Researcher: This site on tRNA-intron lyase mixes charged side chains, aromatic rings and exposed backbone. A binder has to cover the greasy parts without leaving polar groups stranded, and ours is a nanobody.

The target sequence is: MPCTRDHRARNIVFHDLWRKGYYLTSGEQYGCAYLVYEGIPGEVHAKYLLDFVMDDEEASMINIISLVRVATQVKKELLLAVVASDSSHPHYISFNRFRPYSKEYE

The starting nanobody is: EVQLVESGGGLVQPGGSLRLSCAASGSTSSIDLKAWYRQAPGKGRELVAGIFSSGGTRYADSVKGRFTISRDNAKNTLYLQMNSLRPEDTAVYYCAFPTLRGYVGADYEYWGQGTLVTVSS

Predicted complex (target, then binder):
């Protein structure tokens, strides 16, 4: 029985974040997969909303725009997880305020 | 680039104490989590303790109340105070700075070489 890509990706990301010391709860009330915490839920506020890149590029863009608005309203950061079909190594794209200035190229 | 060097491991009796240090070189201001992991023979690596940039801490259940993670940002050093040590704490201990912040080609985990802790009579 093949798992859907969504189920596989969710398990990979859950394990990766759990291994890194984060706590996760459902993000359903915000329209995303997970809320991500740097402490026990209920004792601290969630730091991130987390969702996955969708297969459909147009639907994924609409979802990203919606989640950026929600994250801004609730003053949280947005993480998008990318899990390639041939890898168990997740990558994260952070959508938070840009860095004001950087000299790293000079 | 961040480089991590652990020290402070050794042989200790059950009930004893050790303090591990992890000296970091390079800029760590962008690191969200600094952590200690351990790996016992024949087992996978497990999180022992972590400290987030926010100050939040996480401990494995098996070490709660006995181990304390701390940091000295001025010295760019992470510590693990291990008290009431037990034979099952025997493992190689690694300092690690996992990251969630990245972009294509830039996400990376930083690991030290490890320091051996042996708890034995």

Modeller: Numbering runs sequentially along each chain, with no antibody scheme. Any verdict on binding here reflects how a modelled interface rates, so structures and outcomes alike are computed, not measured.

Researcher: What does R58M do in the binder's CDR2?

Modeller: The mutant ranks lower than the start. R58 hydrogen-bonds to the backbone of target G21 and Y22 and rests against G21 and Y23. Methionine cannot donate those bonds, which may be why no reliable pose emerges.

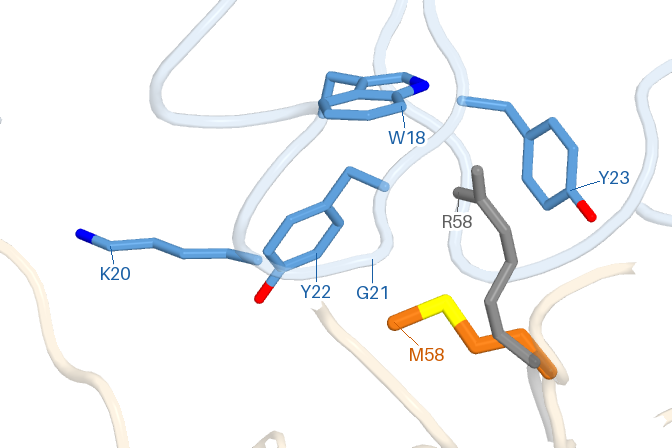
R58M overlaid on the earlier pose near target G21, Y22 and Y23, with the old side chain gray, the new one orange and target residues blue. Dashes in these pictures mark polar contacts in a single prediction; the text follows the consensus of the predictions, so the two can differ.

Researcher: And S54V, in the same loop?

Modeller: The predicted effect is negative. The serine hydroxyl hydrogen-bonds to target E38, while valine offers that carboxylate only hydrocarbon. The pose becomes uncertain, plausibly for want of that bond.

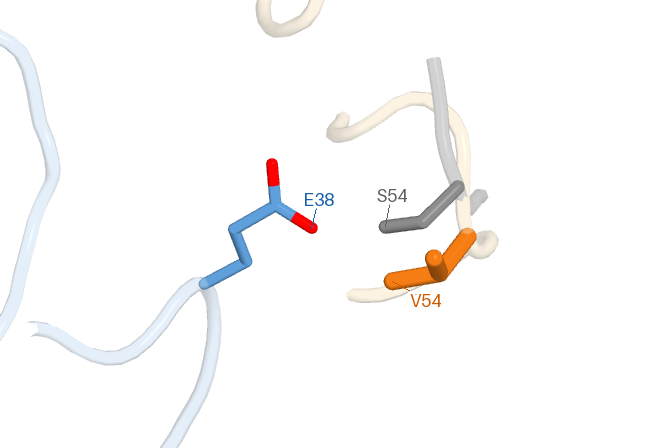
S54V beside target E38.

Researcher: How about L100R/A106V in CDR3?

Modeller: That pair ranks lower, with no dependable pose. Binder L100 sits against target L17, Y22 and Y92, a greasy patch likely to resist a charge. Binder A106 has no consistent contact, but this mutant cannot separate the edits.

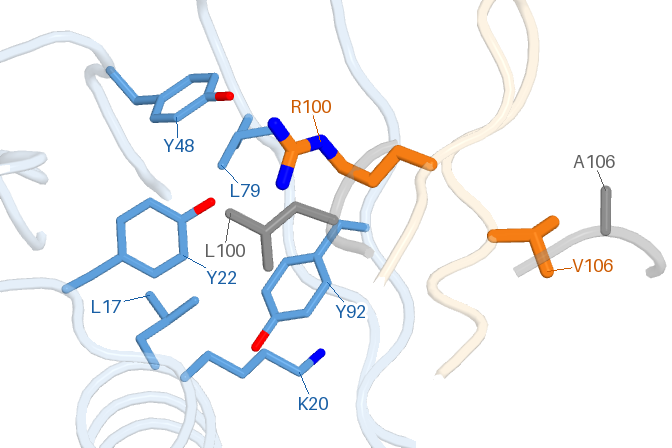
L100R/A106V overlaid on the earlier pose, with target L17, Y22 and Y92.

Researcher: What about L100F?

Modeller: It ranks lower. Phenylalanine is still hydrophobic, yet leucine's contacts give way to an unresolved pose. In this design, a rigid ring may fit the patch less easily.

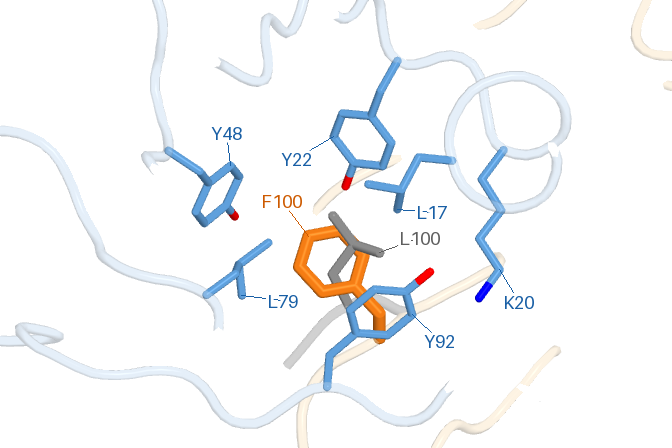
L100F with target L17, Y22 and Y92.

Researcher: What comes of L33E/R101D?

Modeller: Their predicted effect is negative. L33, in the binder's CDR1, leans on target K20, and binder R101 forms a salt bridge with target E77, though near the like-charged K47. An aspartate could repel E77, but with both edits present and no trustworthy pose, the cause stays open.

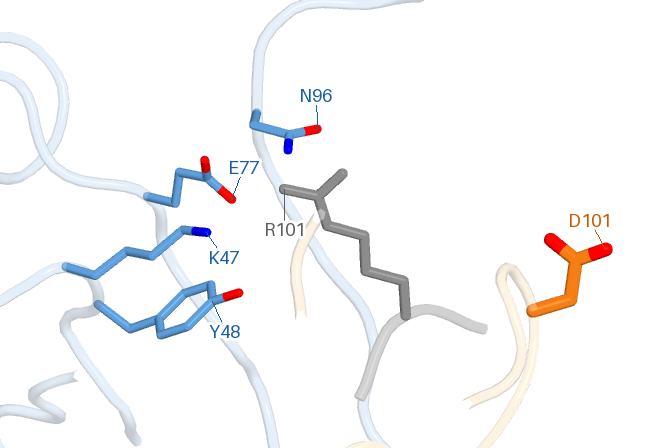
R101D overlaid on the earlier pose, near target K47 and E77.

Researcher: And D32L/G102R?

Modeller: This mutant ranks lower and has no settled placement. Binder D32 only grazes target Y22, K47 and Y48, and binder G102 just brushes target Y92, I93 and S94. Such faint contacts do not explain the result.

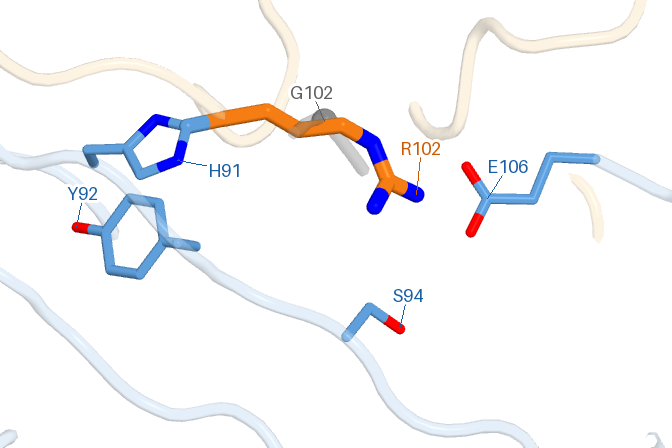
G102R near target H91, Y92 and S94.

Researcher: How does E109Q fare in CDR3?

Modeller: It ranks lower. The glutamate makes salt bridges with target R19 and K20. Glutamine keeps the shape but drops the charge, and the pose turns unreliable, suggesting that the charge matters.

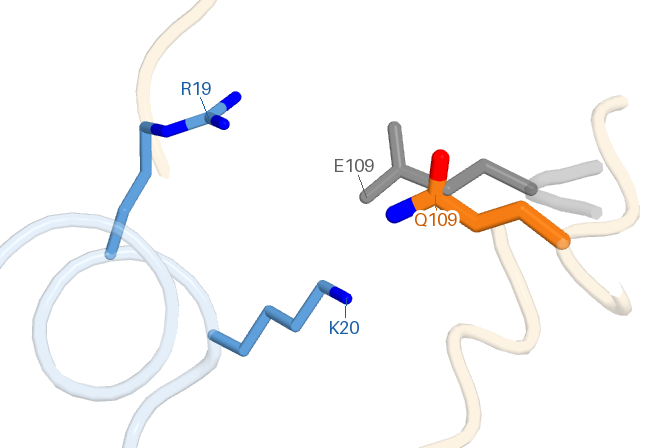
E109Q beside target R19 and K20.

Researcher: What happens with L100Y?

Modeller: The predicted effect is negative, and the docking is uncertain. Tyrosine brings a ring and a hydroxyl to the patch that leucine covers, and either could be hard to accommodate.

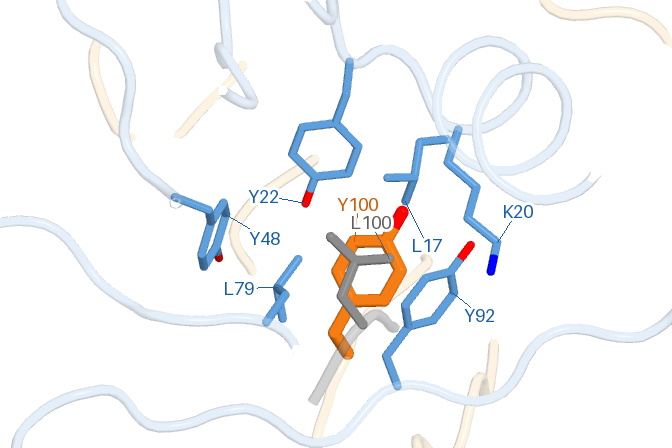
L100Y among target L17, Y22 and Y92.

Researcher: What does G56Y do in CDR2?

Modeller: It ranks higher than the start and becomes the best design so far. Glycine hardly reaches target E38, whereas tyrosine lies against both E38 and V44. The added surface seems to outweigh the loss of binder R58's hydrogen bond to the target Y22 backbone.

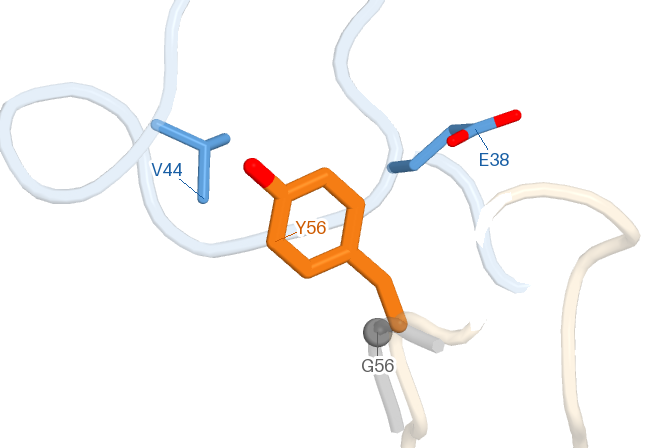
G56Y with target E38 and V44.

Researcher: On that background, what about L100R alone?

Modeller: It ranks far lower. Leucine here contacts target L17, Y22, Y48 and Y92, and arginine yields no credible pose. With the edit isolated, the cost of burying a charge is a likely explanation.

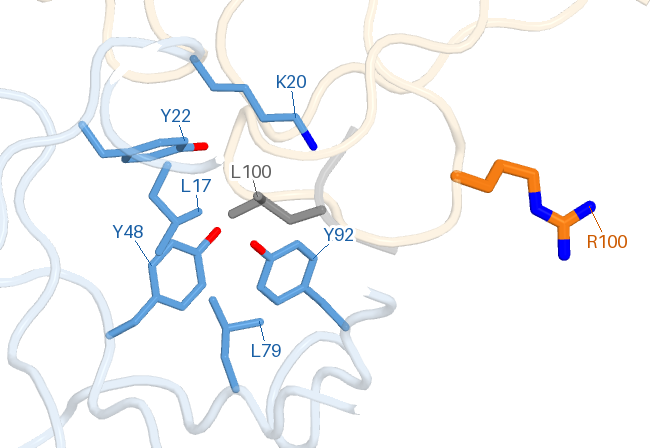
L100R overlaid on the earlier pose, with target L17, Y22, Y48 and Y92.

Researcher: And L100Y on the same background?

Modeller: The predicted effect is strongly negative. The same leucine contacts give way to an indeterminate pose, so the bulky, polar-tipped ring again appears ill suited.

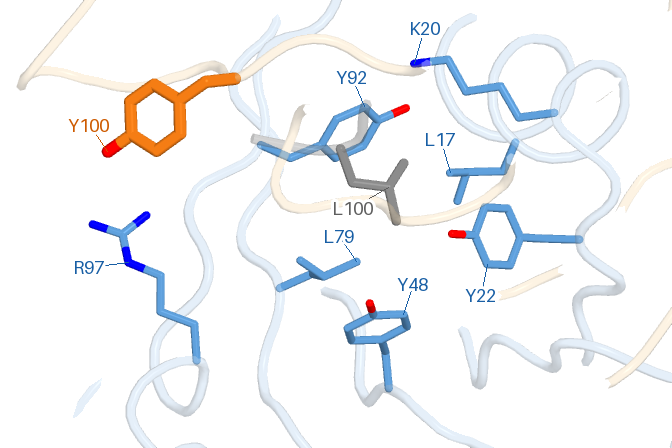
L100Y overlaid on the earlier pose, with target L17, Y22, Y48 and Y92.

Researcher: How does L33F/Y108D compare?

Modeller: It ranks higher, and both edits carry forward. Binder F33 keeps leucine's contact with target K20 and extends to G21. In CDR3, Y108 lies against target H89, while D108 instead forms a salt bridge with K20. Broader packing and charge pairing are both plausible contributors, and neither is tested alone.

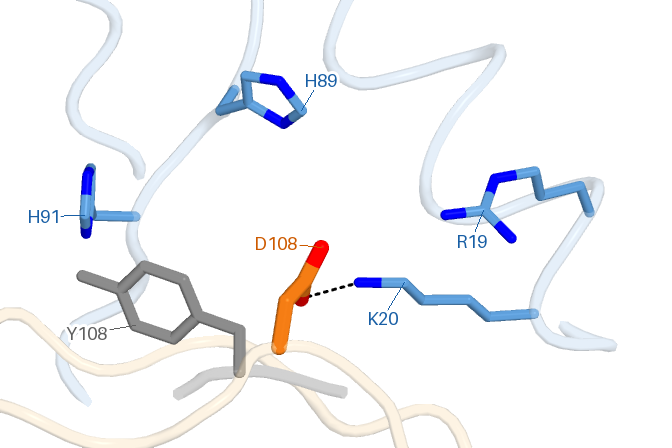
Y108D near target R19, K20 and H89.

Researcher: What about L100M?

Modeller: That ranks lower than the best design so far. Leucine now touches target Y22, Y48, L79 and Y92, and methionine keeps these and adds L17. The contacts do not account for the drop, though ordering a more flexible chain may carry a cost.

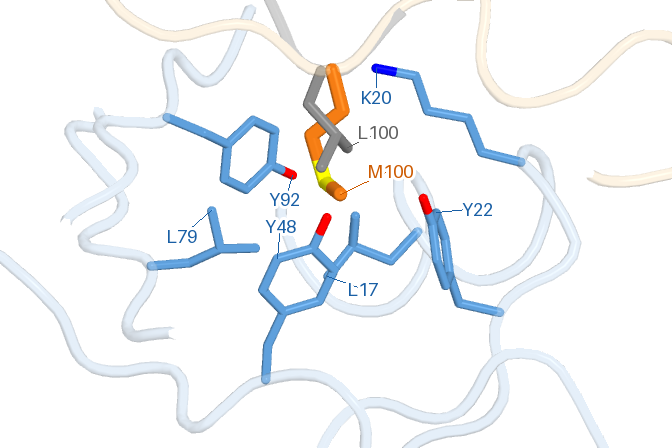
L100M with target L17, Y22, Y48, L79 and Y92.

Researcher: And R101K?

Modeller: The predicted effect is neutral, so arginine stays. In this design, R101 rests on target H91 and makes a backbone-to-backbone hydrogen bond with target Y92. Lysine merely skims target S94, so those contacts seem dispensable here.

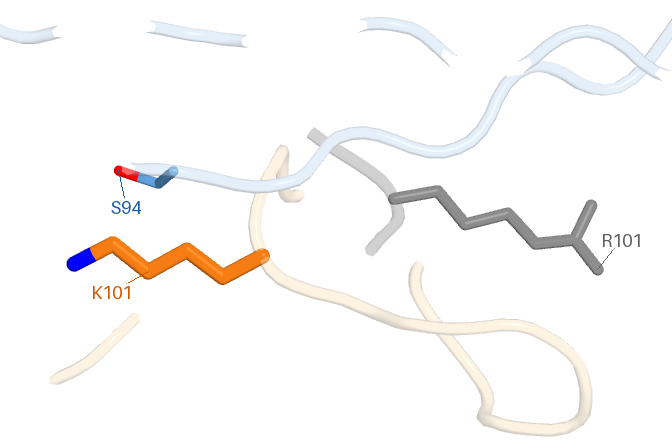
R101K near target S94, with the earlier binder overlaid on the new pose.

Researcher: What does F52V/S54R do in CDR2?

Modeller: The mutant ranks far lower, without a reliable pose. Binder F52 covers target G21, Y22 and E38, and valine is much smaller. Arginine could in principle pair with E38, but may be too long to replace serine's hydrogen bond. Either edit could be responsible.

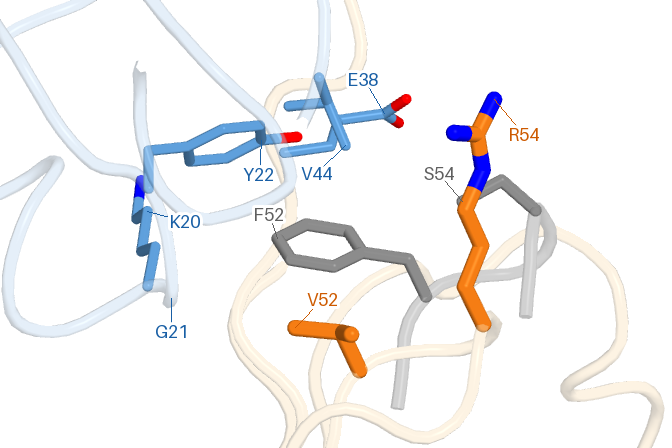
F52V/S54R with target G21, Y22 and E38.

Researcher: How about P98L in CDR3?

Modeller: Its predicted effect is positive, and it joins the best design so far. Both residues sit against target K20, while binder D108 gains a hydrogen bond to target H89. Leucine may cover the lysine's hydrocarbon stem better, or removing proline may let the loop adjust.

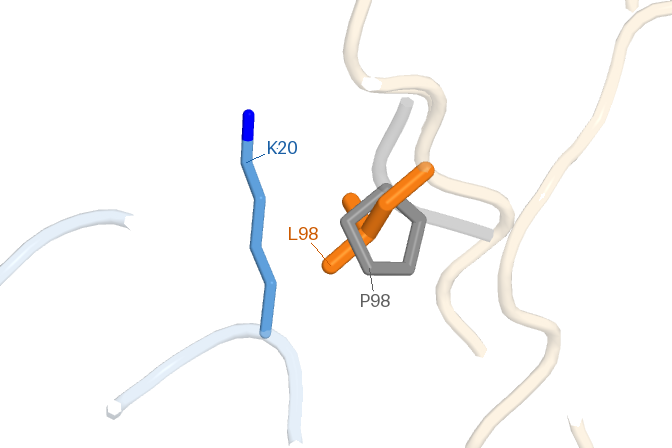
P98L beside target K20.

Researcher: And D32R in CDR1?

Modeller: It ranks higher and is kept. Aspartate scarcely meets target Y22, whereas the longer arginine hydrogen-bonds to target Y48. Binder R101 also gains contact with target H89 and H91 and a hydrogen bond to the H89 backbone, while binder L100 loses touch with Y22. The benefit may therefore be spread across both loops.

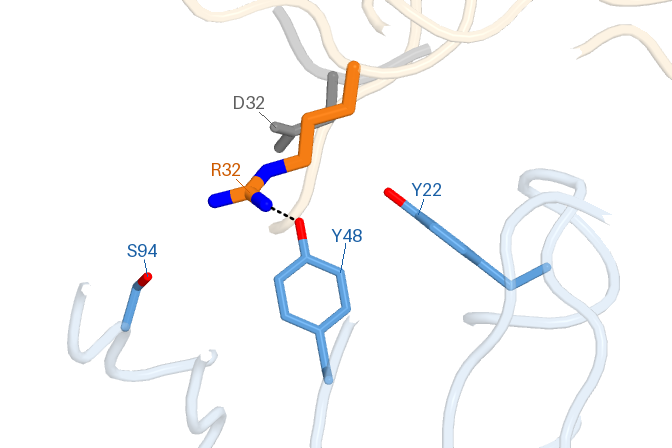
D32R with target Y22, Y48 and S94.

Researcher: What comes of T99D/L100F?

Modeller: The pair ranks about level, and is not adopted. Binder position 99 keeps its hydrogen bond to target K20, made through its own backbone. F100 adds target Y22 and Y48 to leucine's L17, L79 and Y92. Binder R101 gains contact with target P90 and a hydrogen bond to H91, and binder E109 settles against K20. The extra contacts bring no net gain. Phenylalanine is tolerated here, unlike in the starting design, perhaps owing to D99 or the edits accumulated since.

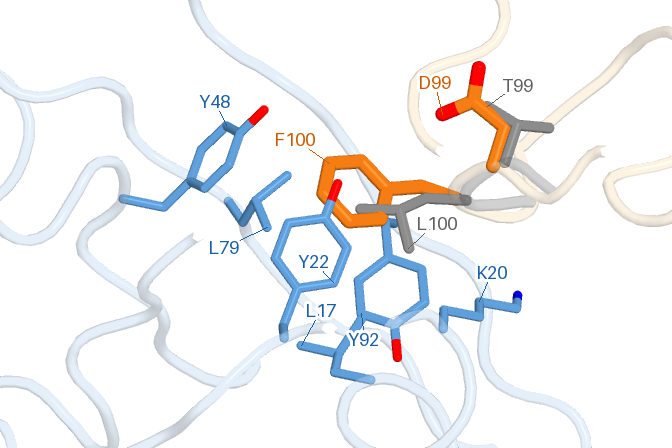
T99D/L100F with target L17, K20, Y22, Y48, L79 and Y92.

Researcher: And F33W/R58L?

Modeller: The predicted effect is strongly negative, and no clear pose remains. Tryptophan may crowd target K20 and G21, where F33 sits. Leucine cannot reproduce R58's hydrogen bond to the G21 backbone, which echoes R58M, although the blame cannot be divided.

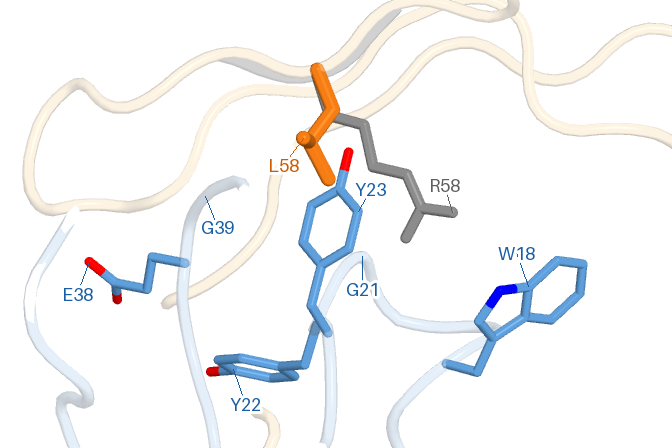
R58L overlaid on the earlier pose, near target G21, Y22 and Y23.

Researcher: Which design comes out best overall?

Modeller: The one carrying D32R/L33F/G56Y/P98L/Y108D. It ranks far higher than the start, and its interface is predicted with confidence.

Its sequence is: EVQLVESGGGLVQPGGSLRLSCAASGSTSSIRFKAWYRQAPGKGRELVAGIFSSGYTRYADSVKGRFTISRDNAKNTLYLQMNSLRPEDTAVYYCAFLTLRGYVGADDEYWGQGTLVTVSS

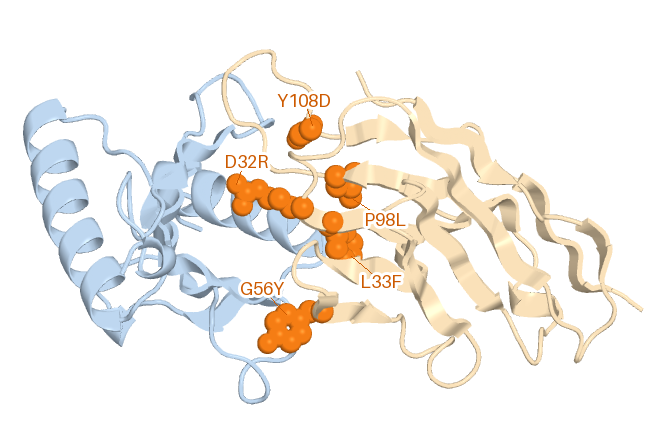
The final complex, with the target pale blue, the binder pale orange and side chains that differ from the start as orange spheres.

Researcher: So what does this target want from a binder?

Modeller: The predictions favor surrounding target R19 and K20 with both acid and hydrocarbon. Binder E109 pairs with R19, and D108 with K20, despite the like-charged target D16 nearby. Binder F33 and L98 flank K20, the T99 backbone hydrogen-bonds to it, and framework Y37 bonds to the R19 backbone.

In CDR2, they favor aromatic rings at 52 and 56, a small hydroxyl at 54 for target E38, and arginine at 58 for the G21 backbone. Arginine at binder 32 suits target Y48, while 101 accepts arginine or lysine. Leucine is the most dependable choice at binder 100, against target L17, L79 and Y92.

The predictions argue against arginine, tyrosine or methionine at 100, and phenylalanine there at best breaks even. They also disfavor neutralizing binder E109, or trading the hydrogen-bond donors at 54 and 58 for hydrophobic side chains.